We began with a 91-residue minibinder that laid two helices against its target, an acylphosphatase from Schizophora flies. Every structure and every effect on binding here came from computation, not experiment.

The target: MPCKRQLIVLLLYCGILYPAICEEHFCKMSKILHCEFEVFGIVQGVSFRMFTEKQAKSLGVRGWCMNTRNDTVKGEIEAPPEEFAQMKIWLEKTGSPTSRIDKVIFGDVKELDNYTFEGFTIKY

The starting design: NEIAQQRREDAQEDRDYIRQIQDIRAHIRRLRRQLARAIRAYRRDPGNPRLLRRVQYLQRMIRMVKELLAEAKAELRQFRREVREQNRRNQ

Computed backbone of the complex, before any changes:
């Protein structure tokens, strides 16, 4: 089902615009995005991992997180693009009650055909 | 065998739930200590709106973490029910 981009140009010339219809045909090819992350700040002893799990489950984000010996929280996340972006924002800006997020380092983003995790888990 | 491996994994998951619940309880204990300090500071300077907002903030945070605790306890109860049901089916 090819996109008729030349038709879109013709419709613009006639004063009719339907780019949203063309984009809907392409939006069904969702990919799963994956990255590693590490959160710095006051993120241990503030239930950060458990609130991360709660947020991840509510968004359908899969992966894991754990406390490190360096007073950080690290892990991996996998989700479709919109939920992936929402999860990254939550890790950067929200966190758990009384946490302080100084920075988050995200690893390289990979595109996957399928999830590799079954859910979201806390590792010890 | 596979049944023995499943039971070891279930036991580890039960221990992980318990550890999570203990960690959440410790967080609440720390918040309660912070709240007690915030209340004492407010009593020494009543009418200071910053100190009142600090007390109210900590009360809201404790409510949120108590909700998390309740959810974690419910998840452990559900997990233990599932394990018991699975064990019954394996007999």
């Amino acid at each position: 089902m090819p996109c008729k981009r030349q038709l879109i140009v013709l419709l613009l010339y006639c004063g009719i615009l339907y780019p949203a219809i063309c984009e809907e045909h392409f939006c069904k090819m969702s990919k799963i995005l994956h990255c590693e992350f590490e959160v710095f700040g006051i993120v241990q002893g503030v239930s950060f991992r458990m609130f991360t799990e709660k947020q991840a489950k509510s968004l359908g984000v899969r992966g894991w997180c754990m406390n490190t010996r360096n007073d950080t929280v690290k892990g991996e996340i996998e989700a479709p693009p919109e939920e992936f972006a929402q999860m990254k924002i939550w890790l950067e800006k929200t966190g758990s009650p009384t946490s302080r997020i100084d920075k988050v380092i995200f690893g390289d983003v990979k595109e996957l055909d399928n999830y590799t995790f079954e859910g979201f888990t806390i590792k010890y | 065998n596979e049944i023995a491996q499943q039971r070891r994994e279930d036991a580890q998951e039960d221990r992980d739930y318990i550890r999570q619940i203990q960690d959440i309880r410790a967080h609440i204990r720390r918040l309660r200590r912070q709240l007690a300090r915030a209340i004492r500071a407010y009593r020494r300077d009543p009418g200071n709106p910053r100190l009142l907002r600090r007390v109210q903030y900590l009360q809201r945070m404790i409510r949120m973490v108590k909700e998390l605790l309740a959810e974690a306890k419910a998840e452990l109860r559900q997990f233990r029910r599932e394990v018991r049901e699975q064990n019954r089916r394996n007999q």

The binder's first helix ran from the target's Y124, past R49 and M50, to the loop holding G45, V46 and S47. Its second helix covered another target loop, at P97 and T98, and reached the target's helical residues F51 and K54. Each mutant was compared with the parent sequence, meaning the best design up to that point.

## D16->M

The D16->M mutant's predicted affinity was lower than the parent sequence's. In the first helix, methionine rested on the target's Y124 as aspartate had, but the binder's Q20 lost contact with the target's M50. The greasier side chain found no new partner.

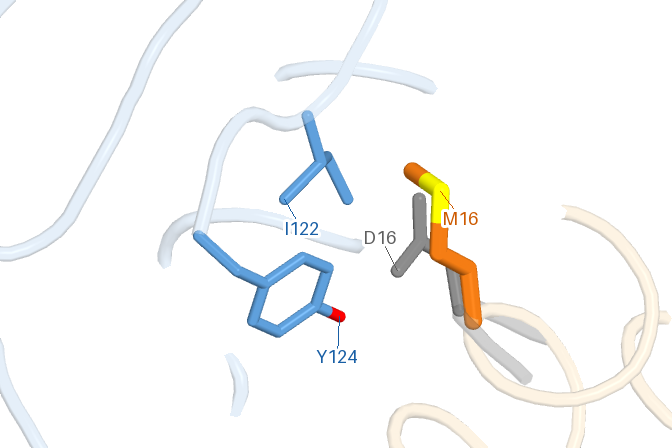
D16->M, with the old side chain in gray, the new one in orange and the target's I122 and Y124 in blue. Dashes in these pictures mark polar contacts in a single prediction; only those that persist from model to model count as bonds in the text.

## D16->L

With D16->L, the modelled grip was looser than before. Leucine also met the target's Y124, while the binder's Q20 and Y57 lost their packing on the target's M50 and T98, respectively. Hydrophobicity did not appear to suit this position.

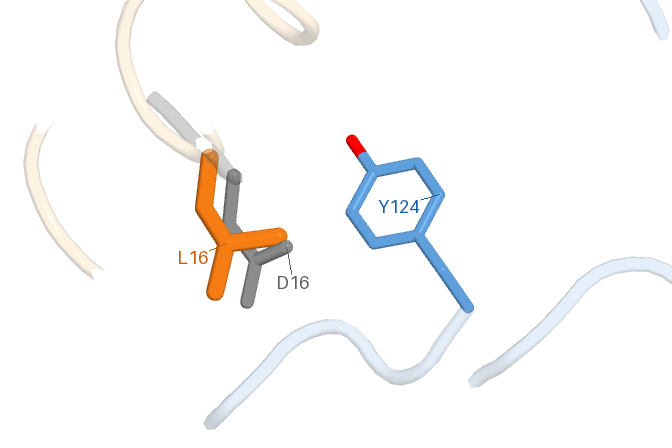
D16->L beside the target's Y124.

## V65->A

Mutant V65->A behaved, in the prediction, as a badly compromised binder. This second-helix valine had sat against the target's P97, and with alanine the binder could not be placed reliably. Removing two methyl groups may have left a gap.

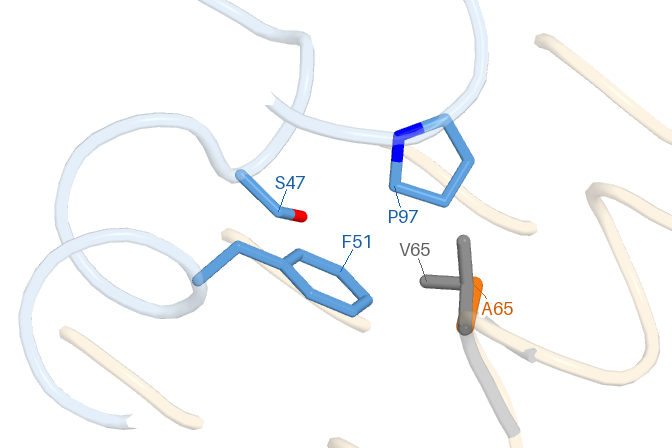
V65->A laid onto the parent's pose, near the target's S47, F51 and P97.

## H27->Y

H27->Y was predicted to make binding far worse. From the first helix, histidine had touched the target's V46 and hydrogen-bonded to its S47 and T98. No dependable pose emerged, perhaps because the larger tyrosine could not fit those bonds between the loops.

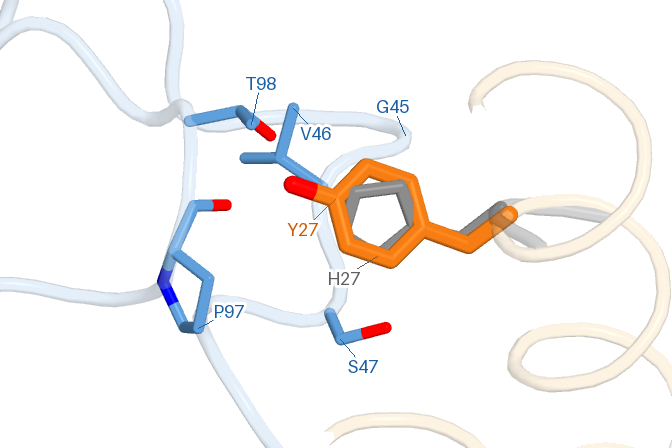
H27->Y overlaid on the parent's pose, with the target's V46, S47 and T98.

## D16->E

Computed affinity was lower for D16->E than for the parent sequence. Glutamate kept both the negative charge and the contact with the target's Y124. Its extra length may have been unwelcome, though the contacts did not explain the loss.

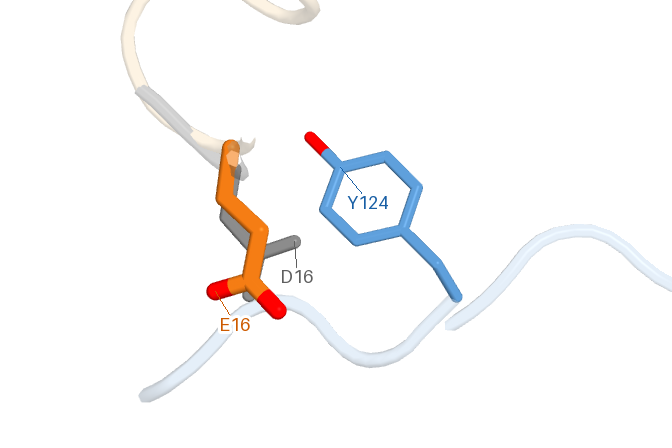
D16->E next to the target's Y124.

## Q20->I

The Q20->I mutant's predicted hold was much looser. Glutamine, in the first helix, had lain against the target's M50 and I122, whereas isoleucine left the binder's placement uncertain. A branched, nonpolar residue probably lacked the reach or polar tip needed here.

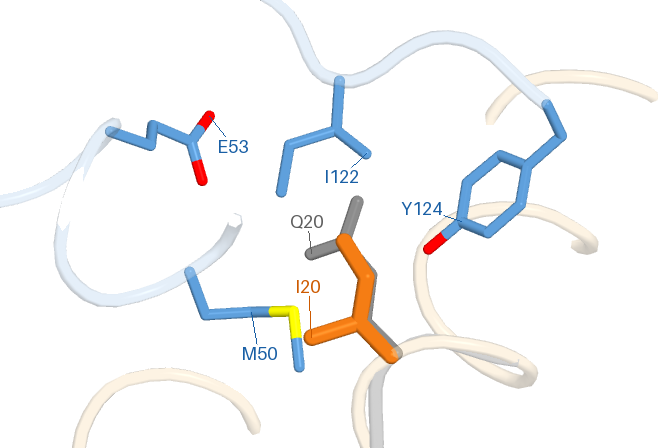
Q20->I set on the parent's pose, near the target's M50, I122 and Y124.

## M61->S

Mutant M61->S was modelled as an improved binder. Methionine, in the second helix, had pressed on the target's P97 and T98, which serine only grazed. Why would less contact help? The binder's Y57 gained a hydrogen bond to the target's T98 backbone, and V65 now reached the target's F51, so the smaller residue may have let its neighbours settle. This mutant became the parent sequence.

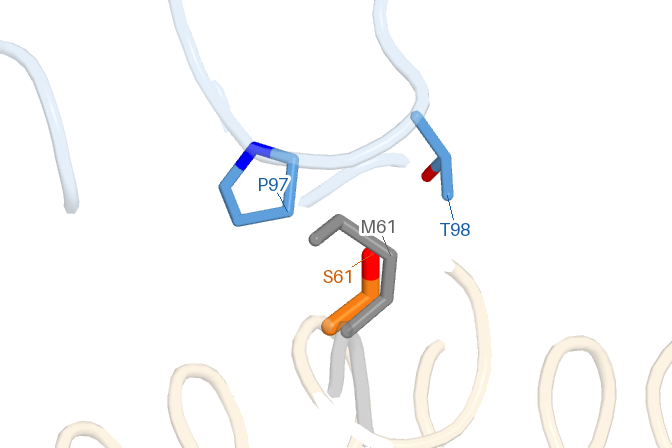
M61->S facing the target's P97 and T98.

## R30->P

R30->P made the design bind far worse in the model. Arginine had leaned on the target's G45 and hydrogen-bonded to its backbone, and the mutant had no trustworthy pose. Proline could not donate that bond and probably strained the first helix too.

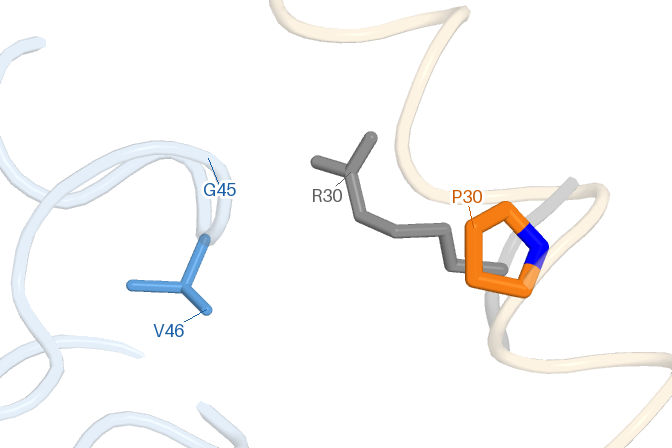
R30->P laid onto the parent's pose, by the target's G45 and V46.

## L68->F

For L68->F, predicted affinity fell far below the parent sequence's. This second-helix leucine had nestled against the target's M50 and F51. Phenylalanine kept both and added K54, but the binder's I24 came off M50 and its V65 came off F51. The ring seemingly crowded its neighbours out.

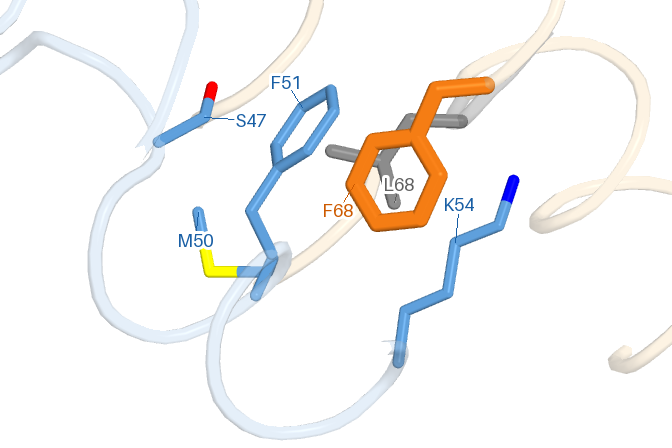
L68->F among the target's M50, F51 and K54.

## H27->Q

The computed grip of H27->Q was far looser than before. Glutamine can form hydrogen bonds, yet no convincing arrangement replaced histidine's contacts with the target's V46, S47 and T98. Together with the tyrosine result, this suggested that histidine's particular geometry mattered.

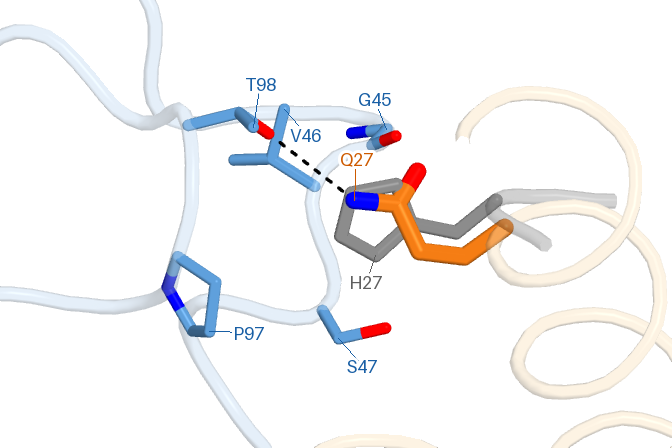
H27->Q with the target's V46, S47 and T98.

## M64->Y

Mutant M64->Y came out as a much poorer predicted binder. In the parent sequence, this second-helix methionine lay against the target's F51 and P97. With tyrosine the pose was unresolved, possibly because a rigid ring could not mould itself to that surface.

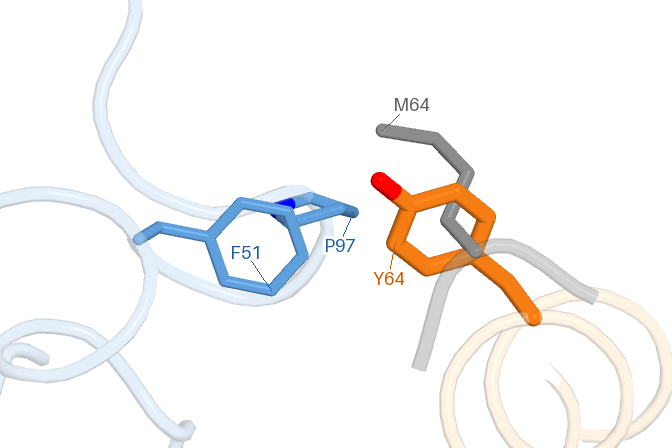
M64->Y near the target's F51 and P97.

## V65->A alongside S61

V65->A, now in the parent sequence carrying S61, was predicted to weaken binding greatly. Valine here touched both F51 and P97 on the target, and alanine again gave no reliable placement. Its bulk appeared necessary in either background.

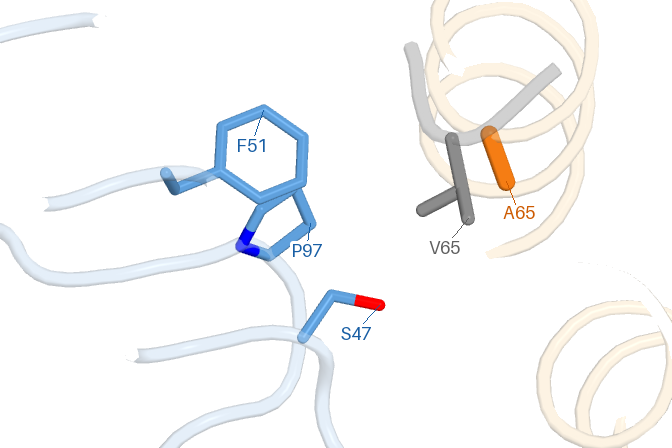
V65->A overlaid on the parent's pose, beside the target's S47, F51 and P97.

## L58->Y

The L58->Y mutant's modelled affinity was far lower than the parent sequence's. Leucine, in the second helix, had only brushed the target's T98. Tyrosine made fuller contact, but the binder shifted, suggesting that the ring fitted only by disturbing the wider interface.

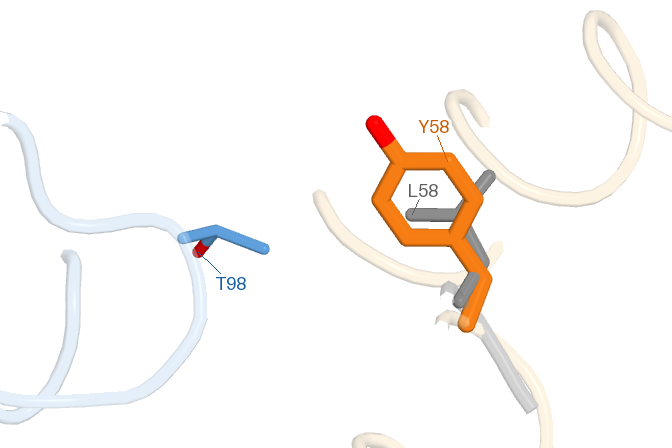
L58->Y by the target's T98.

## Y57->N

With Y57->N, the predicted hold loosened sharply. This second-helix tyrosine had rested on the target's T98 and hydrogen-bonded to its backbone. Asparagine was probably too short for either job, and the binder's position became uncertain.

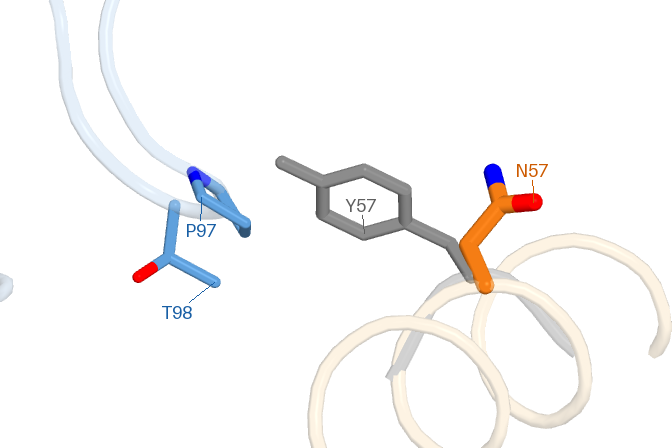
Y57->N set on the parent's pose, with the target's P97 and T98.

## D16->N

Mutant D16->N behaved as a better binder in the prediction. Asparagine lay against the target's Y124 just as aspartate had, so that contact alone did not explain the gain. Given the methionine, leucine and glutamate results, the site seemed to prefer a short polar residue, ideally uncharged. N16 joined S61 in the parent sequence.

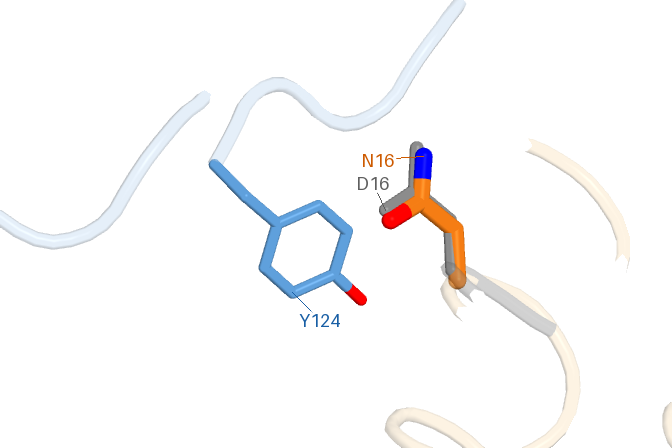
D16->N beside the target's Y124.

## A72->K

A72->K was predicted to make the design bind better. Alanine, in the second helix, had made no consistent contact, whereas lysine formed a salt bridge with the target's E53. Its positive charge may also have eased the repulsion between that glutamate and the binder's E75. This change was kept.

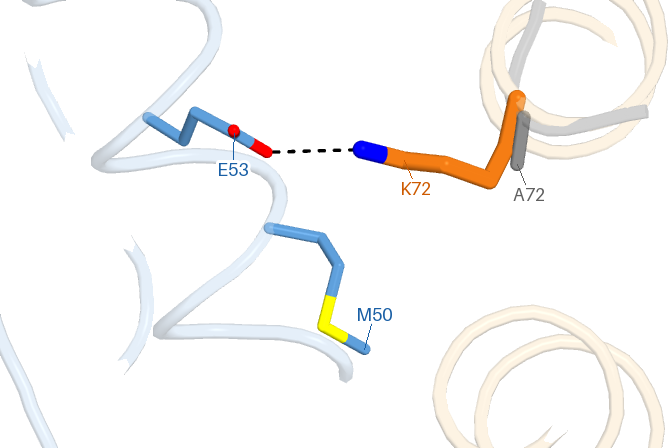
A72->K near the target's M50 and E53.

## What the predictions favored

The best design combined D16->N, M61->S and A72->K. Its predicted binding was far better than the starting design's, and its interface was modelled with confidence.

Its sequence: NEIAQQRREDAQEDRNYIRQIQDIRAHIRRLRRQLARAIRAYRRDPGNPRLLRRVQYLQRSIRMVKELLAEKKAELRQFRREVREQNRRNQ

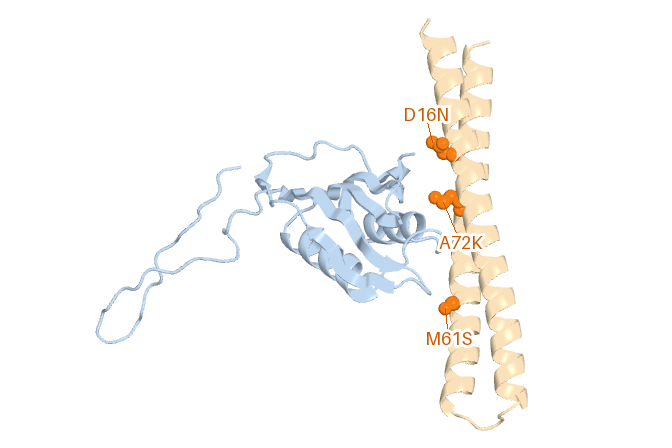
The whole final complex, with the target pale blue, the binder pale orange and side chains that differ from the start as orange spheres.

So what did this target want? Along the binder's first helix, the predictions favored specific polar residues: a short, neutral N16 on the target's Y124, Q20 touching M50 and I122 while hydrogen-bonding to Y124, H27 linking S47 and T98, and R30 at the backbone of G45. The binder's D23 paired with the target's R49, though it was never varied.

Along the second helix, they favored medium-sized hydrophobic residues, M64, V65 and L68, over the target's M50, F51 and P97. A small residue at binder position 61 seemed to let Y57 bond to the target's T98 backbone, while the binder's E71 and K72 met opposite charges on the target's K54 and E53.

They disfavored aromatic replacements at binder positions 58, 64 and 68, shrinking V65 or Y57, replacing H27, isoleucine at 20, proline at 30, and longer or greasier residues at 16. A side chain that touched more of the target was no bargain when it displaced its neighbours.